Nanobody design against a NitT/TauT family ATP-binding protein

The target was the NitT/TauT family transport system ATP-binding protein of [Pseudomonas] boreopolis, possibly a single domain of it.

Target sequence: MLQLLRLAELEGGDLRLTATGQRFVEAGTDARKHLLSQQLATYVPLAAHIRRVLDDRASHQAPLSRFSDELEDHMSEDNAAQTLRAVISWARYGEYFAYDEQAGLLTLDNPT

Starting nanobody binder, numbered sequentially along the chain: QVQLVESGGGSVQAGGSLRLSCAASGSISYIHLLGWYRQAPGKQRELVAAIISRRYINYADFVKGRFTISRDNAKNTVYLQMNSLKPEDTAVYYCKAMVAKSGSYIDYSEYWGQGTQVTVSS

Co-folded model of the target and the binder:
């Protein structure tokens, strides 16, 4: 996760914070969430794709199966579920988008 | 495979303007990010402005309304209009593209232009 979001990088086998990673560690809670949201949008195309689909829908909602079906054209069902679980966890923390587990719906509180 | 060709750099007095262009060509399936980064001597390369998911624009805080990113959809060309230039804007400006390898949105390749020098004299 840290390397994918460009918050850390390997240097000689050691994990080191990037300049953005240092900003993340030093930030307060709201600034940290905002920074994570920016890094998700920039460096995780799946997250940005989900966000765009939600923004473009009148309801600003979509079932999780909308995206798992799409991913399963390119990977196993288990890998698709694991990938979506990870991206959803990151997106929930960064308030990039939300997931209602009981309804099985991805949602937006902050549409654009 | 994607090629990025930059133009429009040069020298200008403080307060002046420049317009950078970057044309993307090649095997382009889906461009997730198309935009501009810069690197001054001794500093890390940093985002200036980018168009993300063909819809969202992200500007670095230091831009403060002085720069505008735009896109010519017909030509896969991105522009950076830079106004009110300051000496601290002196850097090599790089065009960057992030292009999805498939419709999965998981795999992507990053492409960089060769860079164009912008020099702002006081």
């Amino acid at each position: 996760m840290l390397q994918l979001l460009r918050l850390a990088e390997l240097e000689g086998g050691d994990l080191r914070l990037t300049a953005t990673g240092q900003r993340f560690v030093e930030a307060g809670t709201d600034a940290r969430k905002h920074l994570l949201s920016q890094q998700l949008a920039t460096y995780v195309p799946l997250a940005a794709h989900i966000r765009r689909v939600l923004d473009d829908r009148a309801s600003h909602q979509a079932p999780l199966s909308r995206f798992s079906d799409e991913l399963e054209d390119h990977m196993s069902e288990d890998n698709a579920a694991q990938t979506l679980r990870a991206v959803i966890s990151w997106a929930r923390y960064g308030e990039y988008f939300a997931y209602d587990e009981q309804a099985g719906l991805l949602t937006l509180d902050n549409p654009t | 495979q994607v090629q990025l060709v930059e133009s429009g750099g040069g020298s200008v007095q403080a307060g002046g303007s420049l317009r950078l262009s970057c044309a993307a060509s090649g095997s382009i399936s889906y461009i997730h990010l198309l935009g501009w980064y810069r690197q001054a001597p001794g500093k890390q390369r940093e985002l200036v402005a980018a168009i993300i998911s063909r819809r969202y624009i992200n500007y670095a805080d230091f831009v403060k309304g002085r720069f505008t990113i735009s896109r010519d959809n017909a030509k896969n060309t991105v522009y950076l209009q830079m106004n009110s230039l300051k000496p601290e804007d002196t850097a090599v400006y790089y065009c960057k593209a992030m292009v999805a390898k498939s419709g999965s949105y998981i795999d992507y390749s990053e492409y960089w232009g060769q860079g164009t020098q912008v020099t702002v004299s006081s």

All structures and effects on binding were computed predictions, with nothing measured in the lab.

1. The predicted effect of G103N/S104G/Y108I on binding was favorable, and this variant became the best design so far. In the binder's CDR3, Ile108 kept the tyrosine's packing on target Pro45 but gave up its hydrogen bonds to target Arg6 and the Tyr43 backbone. Binder Gly104 lost the serine's contact with target His74, which position 103 only grazed before and after. These contacts did not explain the gain, and no single edit could be credited.

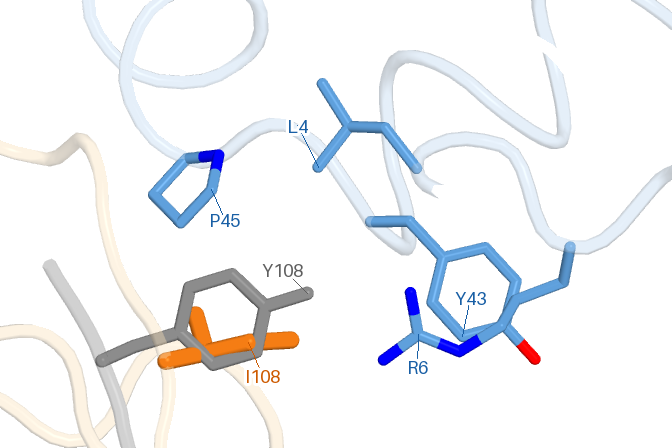
Y108I near target Leu4, Arg6, Tyr43 and Pro45, with the old side chain gray, the new one orange and target residues blue. Throughout, dashed lines are the polar contacts of just the one model drawn; the text follows the consensus of the predictions, so the two can differ.

2. Variant L33Y had higher predicted affinity than the best design so far and was carried forward. In the binder's CDR1, Leu33 had only brushed target Thr42, whereas Tyr33 rested against it. The larger ring probably filled space that leucine left open.

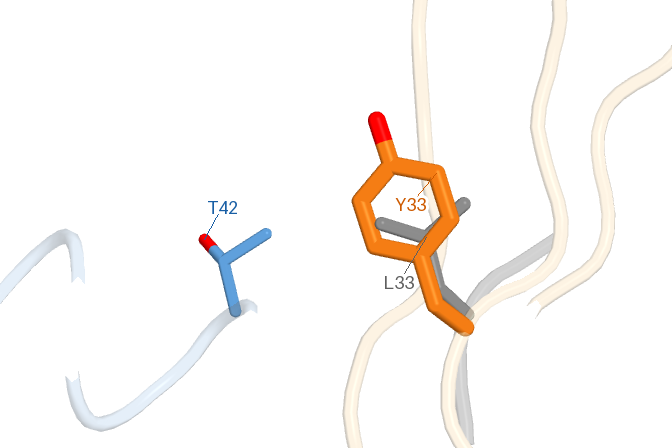
L33Y beside target Thr42.

3. With Y33Q/S53D/I106W, binding was expected to fall sharply below the best design so far. No reliable binding pose emerged. Previously, binder Tyr33 had lain against target Thr42, Ser53 in CDR2 had hydrogen-bonded to target Arg52, and Ile106 in CDR3 had nestled against target Val44 and Leu46. Any of the three edits could have been responsible.

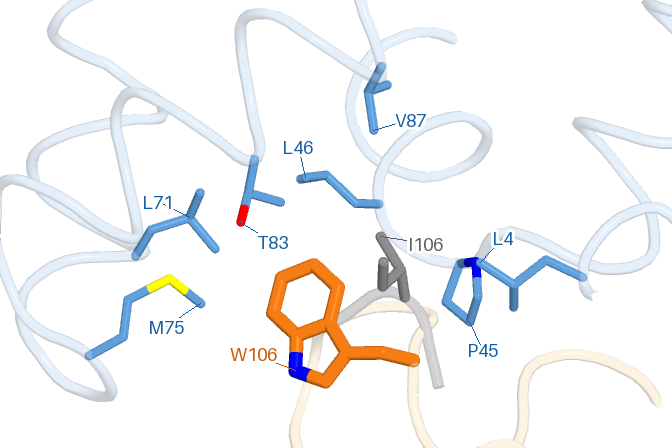
I106W overlaid on the earlier pose, near target Leu4, Leu46, Met75 and Val87.

4. The modelled effect of I106D, judged against the best design so far, was a large reduction in binding. The complex could no longer be modelled with confidence. Binder Ile106 had sat against the hydrophobic Val44 and Leu46 of the target, where burying a charged carboxylate would probably be costly.

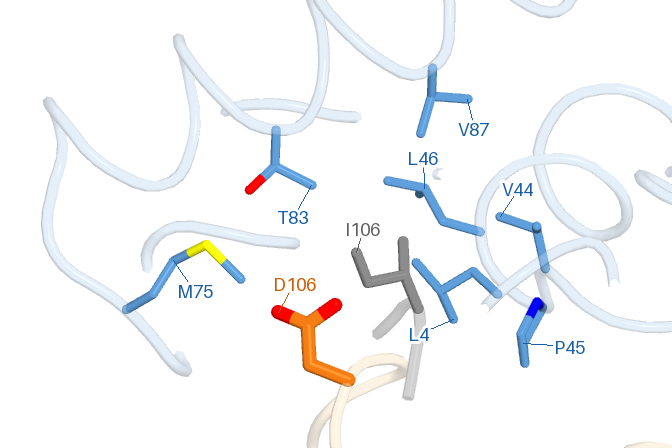
I106D overlaid on the earlier pose, near target Val44, Leu46 and Met75.

5. The binder carrying H32Y/S102K/Y105N showed a large loss of predicted affinity relative to the best design so far, and its placement became uncertain. Binder His32 had hydrogen-bonded to the backbone of target Ala41 and Thr42 while touching Pro45. Binder Tyr105 had formed a main-chain hydrogen bond with target Leu46, and binder Ser102 had been marginal. Disturbing His32 was a plausible cause, though not an isolated one.

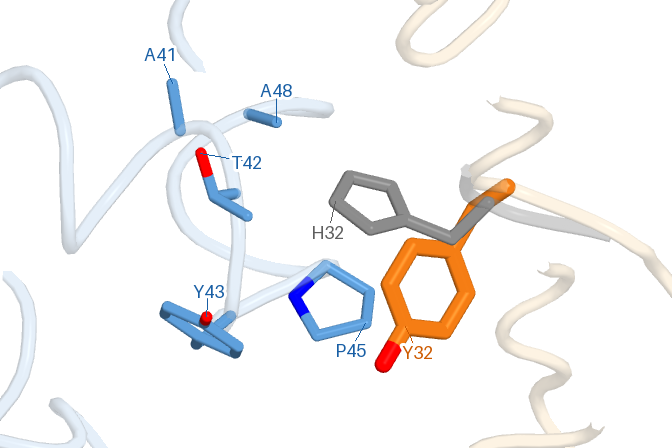
H32Y overlaid on the earlier pose, near target Ala41, Thr42 and Pro45.

6. With D107Y in place, the binder was predicted to outbind the best design so far, and the edit was kept. Asp107 in the binder's CDR3 had hardly reached target Leu4, while Tyr107 settled against it. An aromatic ring likely suited this nonpolar side chain better than a short, charged group did.

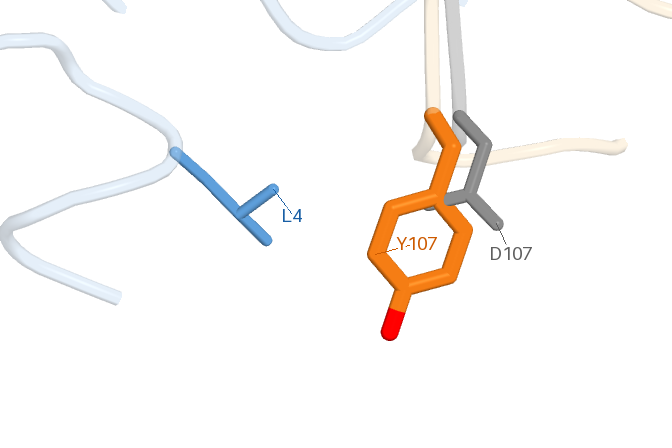
D107Y beside target Leu4.

7. The predicted effect of Y30H on binding was unfavorable, and the edit was dropped. Tyr30 in the binder's CDR1 had grazed target Arg52, and His30 made no lasting target contact. Binder Asn103, which by now lay against target His49 and hydrogen-bonded to it, lost both interactions. The cost may therefore have been partly indirect.

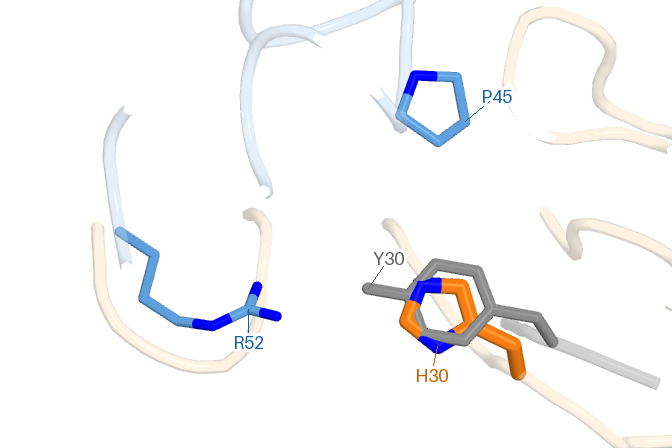
Y30H near target Pro45 and Arg52.

8. Variant Y33L had much lower predicted affinity than the best design so far. The restored binder leucine again scarcely reached target Thr42. Binder Met98 also lost Thr42, and binder Asn103 left target His49. New contacts from binder Tyr105 to target Pro45, Leu46 and His49 did not compensate. Tyr33 thus seemed to support the arrangement of CDR3 as well as covering Thr42.

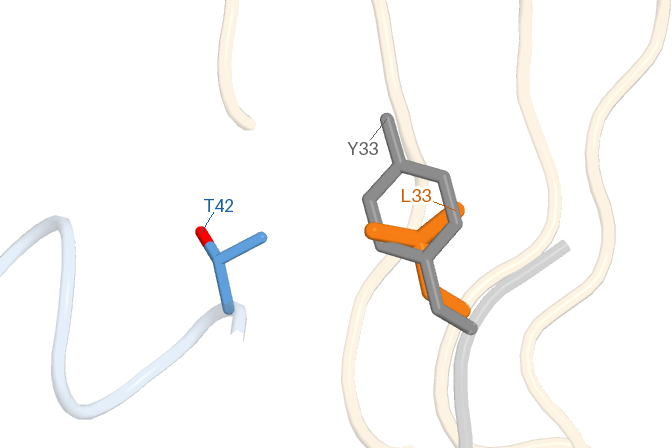
Y33L beside target Thr42.

9. With R55V, binding was expected to decrease relative to the best design so far. Arg55 in the binder's CDR2 had formed salt bridges with target Asp55 and Asp56, hydrogen-bonded to the backbone of target Thr112 and leaned on target Arg52. Valine kept only the Arg52 contact, and binder Tyr56 stopped packing against target Asp55. The acidic pair apparently favored a long, positively charged partner.

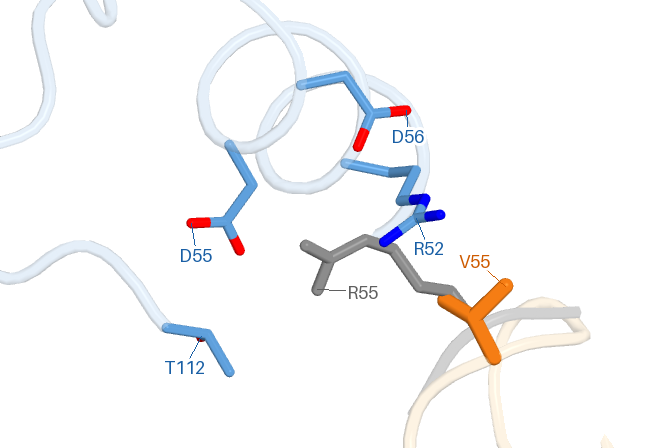
R55V near target Arg52, Asp55, Asp56 and Thr112.

10. The modelled effect of I108F was a large reduction in binding from the best design so far, with no dependable pose. Binder Ile108 had rested on target Pro45. The starting tyrosine had fitted here, so ring size alone was an incomplete explanation. Phenylalanine may have brought similar bulk without the hydroxyl that could offset it through hydrogen bonding.

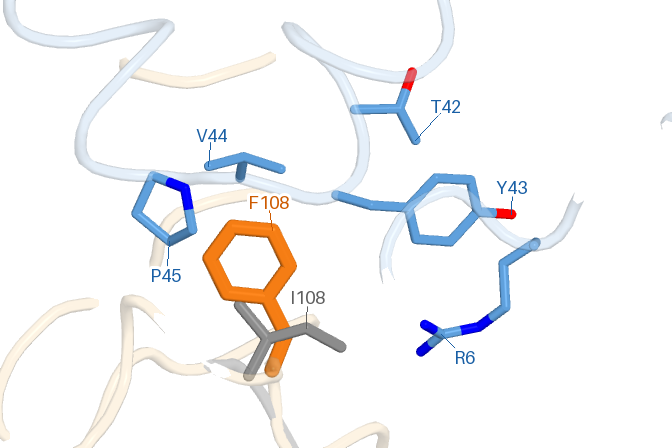
I108F overlaid on the earlier pose, near target Arg6, Tyr43 and Pro45.

11. The binder carrying G104S/Y105F/I106F showed a large loss of predicted affinity compared with the best design so far. Binder position 104 stayed marginal. Binder Phe105 kept the main-chain bond to target Leu46 but moved from His74 to Leu46, His49, Glu70 and Leu71. Binder Phe106 kept target Val44 and traded Leu46 for Leu4, Thr83 and Val87. Meanwhile, binder Asn103 shifted from target His49 to His74, and binder Tyr56 lost its packing on target Asp55. The rearrangement may have outweighed the added hydrophobic contact, but the edits could not be separated.

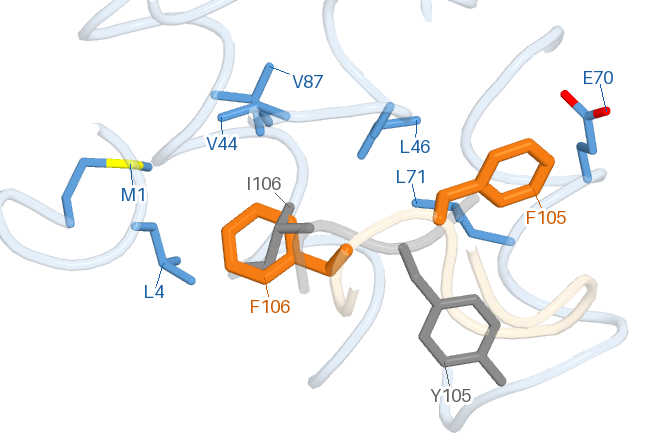
I106F and Y105F near target Leu4, Val44, Leu46, Glu70, Leu71 and Val87.

12. With E110M in place, the binder was predicted to fall far short of the best design so far. Glu110 in the binder's CDR3 had formed a salt bridge with target Arg6, whereas neutral methionine only skimmed target Arg6 and Tyr43. Binder Asn103 lost target His49, and binder Tyr105 slid from target His74 to Pro45 and Leu46. The charge pair probably helped hold the loop in position.

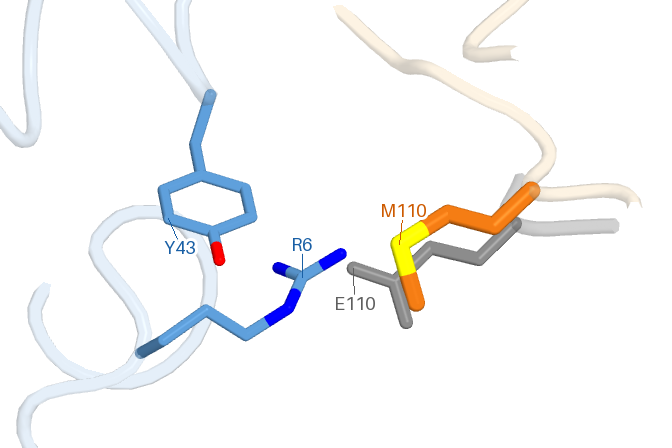
E110M near target Arg6 and Tyr43.

13. The predicted effect of H32W on binding was strongly unfavorable, and no trustworthy pose was found. Binder His32 had fitted against target Pro45 while hydrogen-bonding to the backbone of Ala41 and Thr42. Tryptophan was probably too large to keep that geometry, as the tyrosine in variant 5 may also have been.

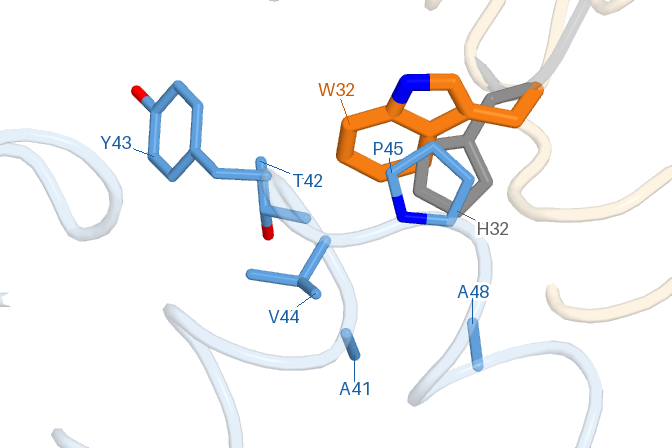
H32W overlaid on the earlier pose, near target Ala41, Thr42 and Pro45.

14. Variant Y56P/S102I/I108L had far lower predicted affinity than the best design so far and could not be placed reliably. Tyr56 in the binder's CDR2 had lain along target Arg52 and Asp55 and hydrogen-bonded to the latter. Proline lacked that reach and could have distorted the loop. However, the binder's Pro45 contacts on the target, firm from Ile108 and faint from Ser102, were edited too, so the cause remained open.

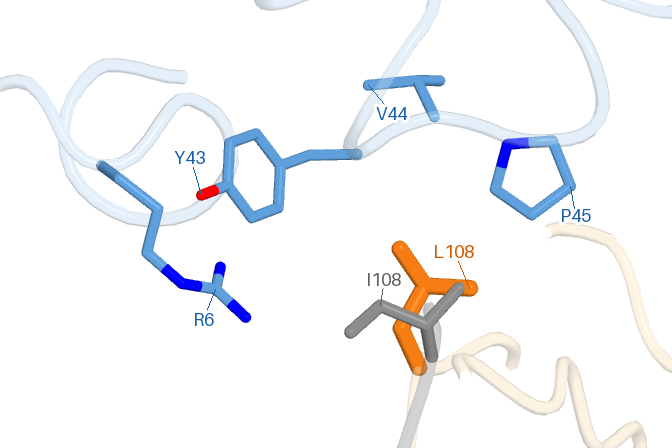
I108L overlaid on the earlier pose, near target Arg6, Tyr43 and Pro45.

15. With Y30I/S53K/Y56K, binding was expected to drop far below the best design so far, and the pose was unresolved. Binder Tyr30, Ser53 and Tyr56 had all met target Arg52, through a light touch, a backbone hydrogen bond and packing, respectively. Two lysines near that arginine may have been repelled, although no edit was tested alone.

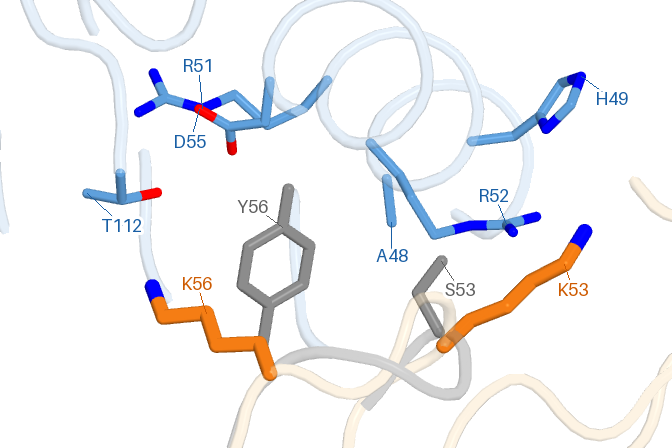
Y56K and S53K overlaid on the earlier pose, near target Arg51, Arg52 and Asp55.

16. The modelled effect of R55L, judged against the best design so far, was a large reduction in binding. Like valine, binder Leu55 kept target Arg52 but lost the salt bridges to Asp55 and Asp56 and the bond to Thr112. In addition, binder Ser53 lost its bond to target Arg52, and binder Tyr56 its packing on target Arg52 and Asp55. This wider loosening of CDR2 may explain why leucine fared worse than valine.

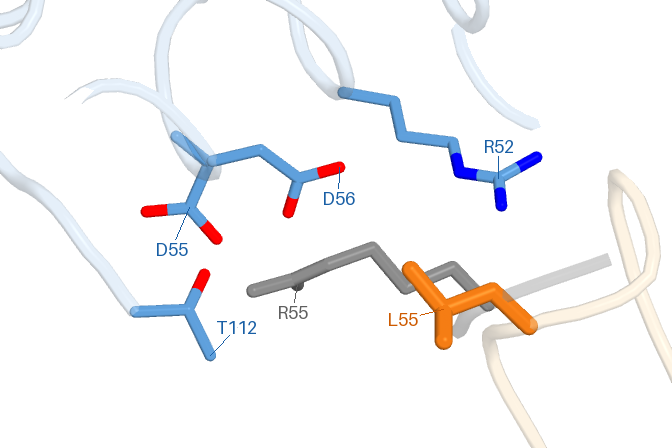
R55L near target Arg52, Asp55, Asp56 and Thr112.

17. The binder carrying N103K showed essentially no change in predicted affinity from the best design so far, and the edit was not kept. Binder Lys103 still lay against target His49 but lost the asparagine's hydrogen bond to it. It gained a salt bridge with target Glu70 and a main-chain bond with target Leu46. The gains and the loss seemingly balanced.

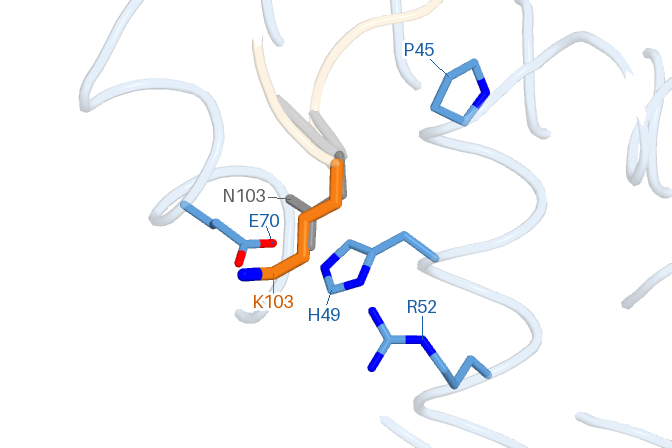
N103K near target Pro45, His49, Arg52 and Glu70.

The best design overall came from variant 6 and carried L33Y/G103N/S104G/D107Y/Y108I. Its predicted binding was far better than that of the starting nanobody, and its interface was modelled with confidence.

Final sequence: QVQLVESGGGSVQAGGSLRLSCAASGSISYIHYLGWYRQAPGKQRELVAAIISRRYINYADFVKGRFTISRDNAKNTVYLQMNSLKPEDTAVYYCKAMVAKSNGYIYISEYWGQGTQVTVSS

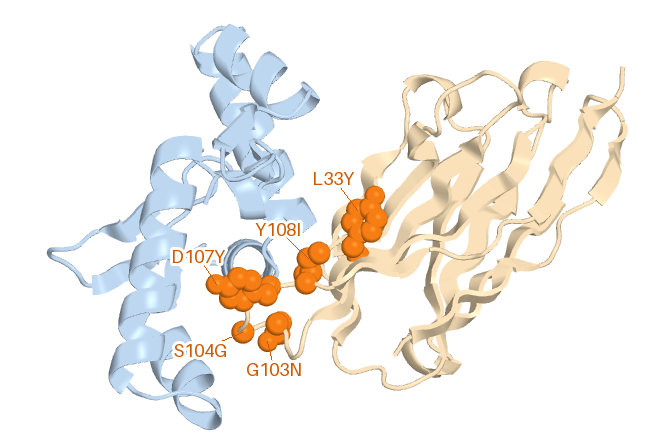
The whole final complex, with the target pale blue, the binder pale orange and side chains that differ from the start as orange spheres.

The predictions favored a close fit along the target from Ala41 to Leu46. On the binder, this meant a compact hydrogen-bonding histidine at 32, tyrosine at 33 against target Thr42, and isoleucines at 106 and 108 against target Val44, Leu46 and Pro45. Binder Met98 and Tyr105 added packing and a main-chain bond, respectively, and an aromatic ring at 107 suited target Leu4.

Two charge pairings were also favored: binder Arg55 with target Asp55 and Asp56, flanked by binder Ser53 and Tyr56, and binder Glu110 with target Arg6. Binder position 103 accepted asparagine or lysine against target His49, a contact that several weaker variants lost.

On the binder, the predictions argued against nonpolar replacements at 55 or 110, aspartate at 106, tryptophan at 32, phenylalanine at 108, leucine at 33 and histidine at 30. Extra hydrophobic contacts did not help in variants that also lost these polar interactions.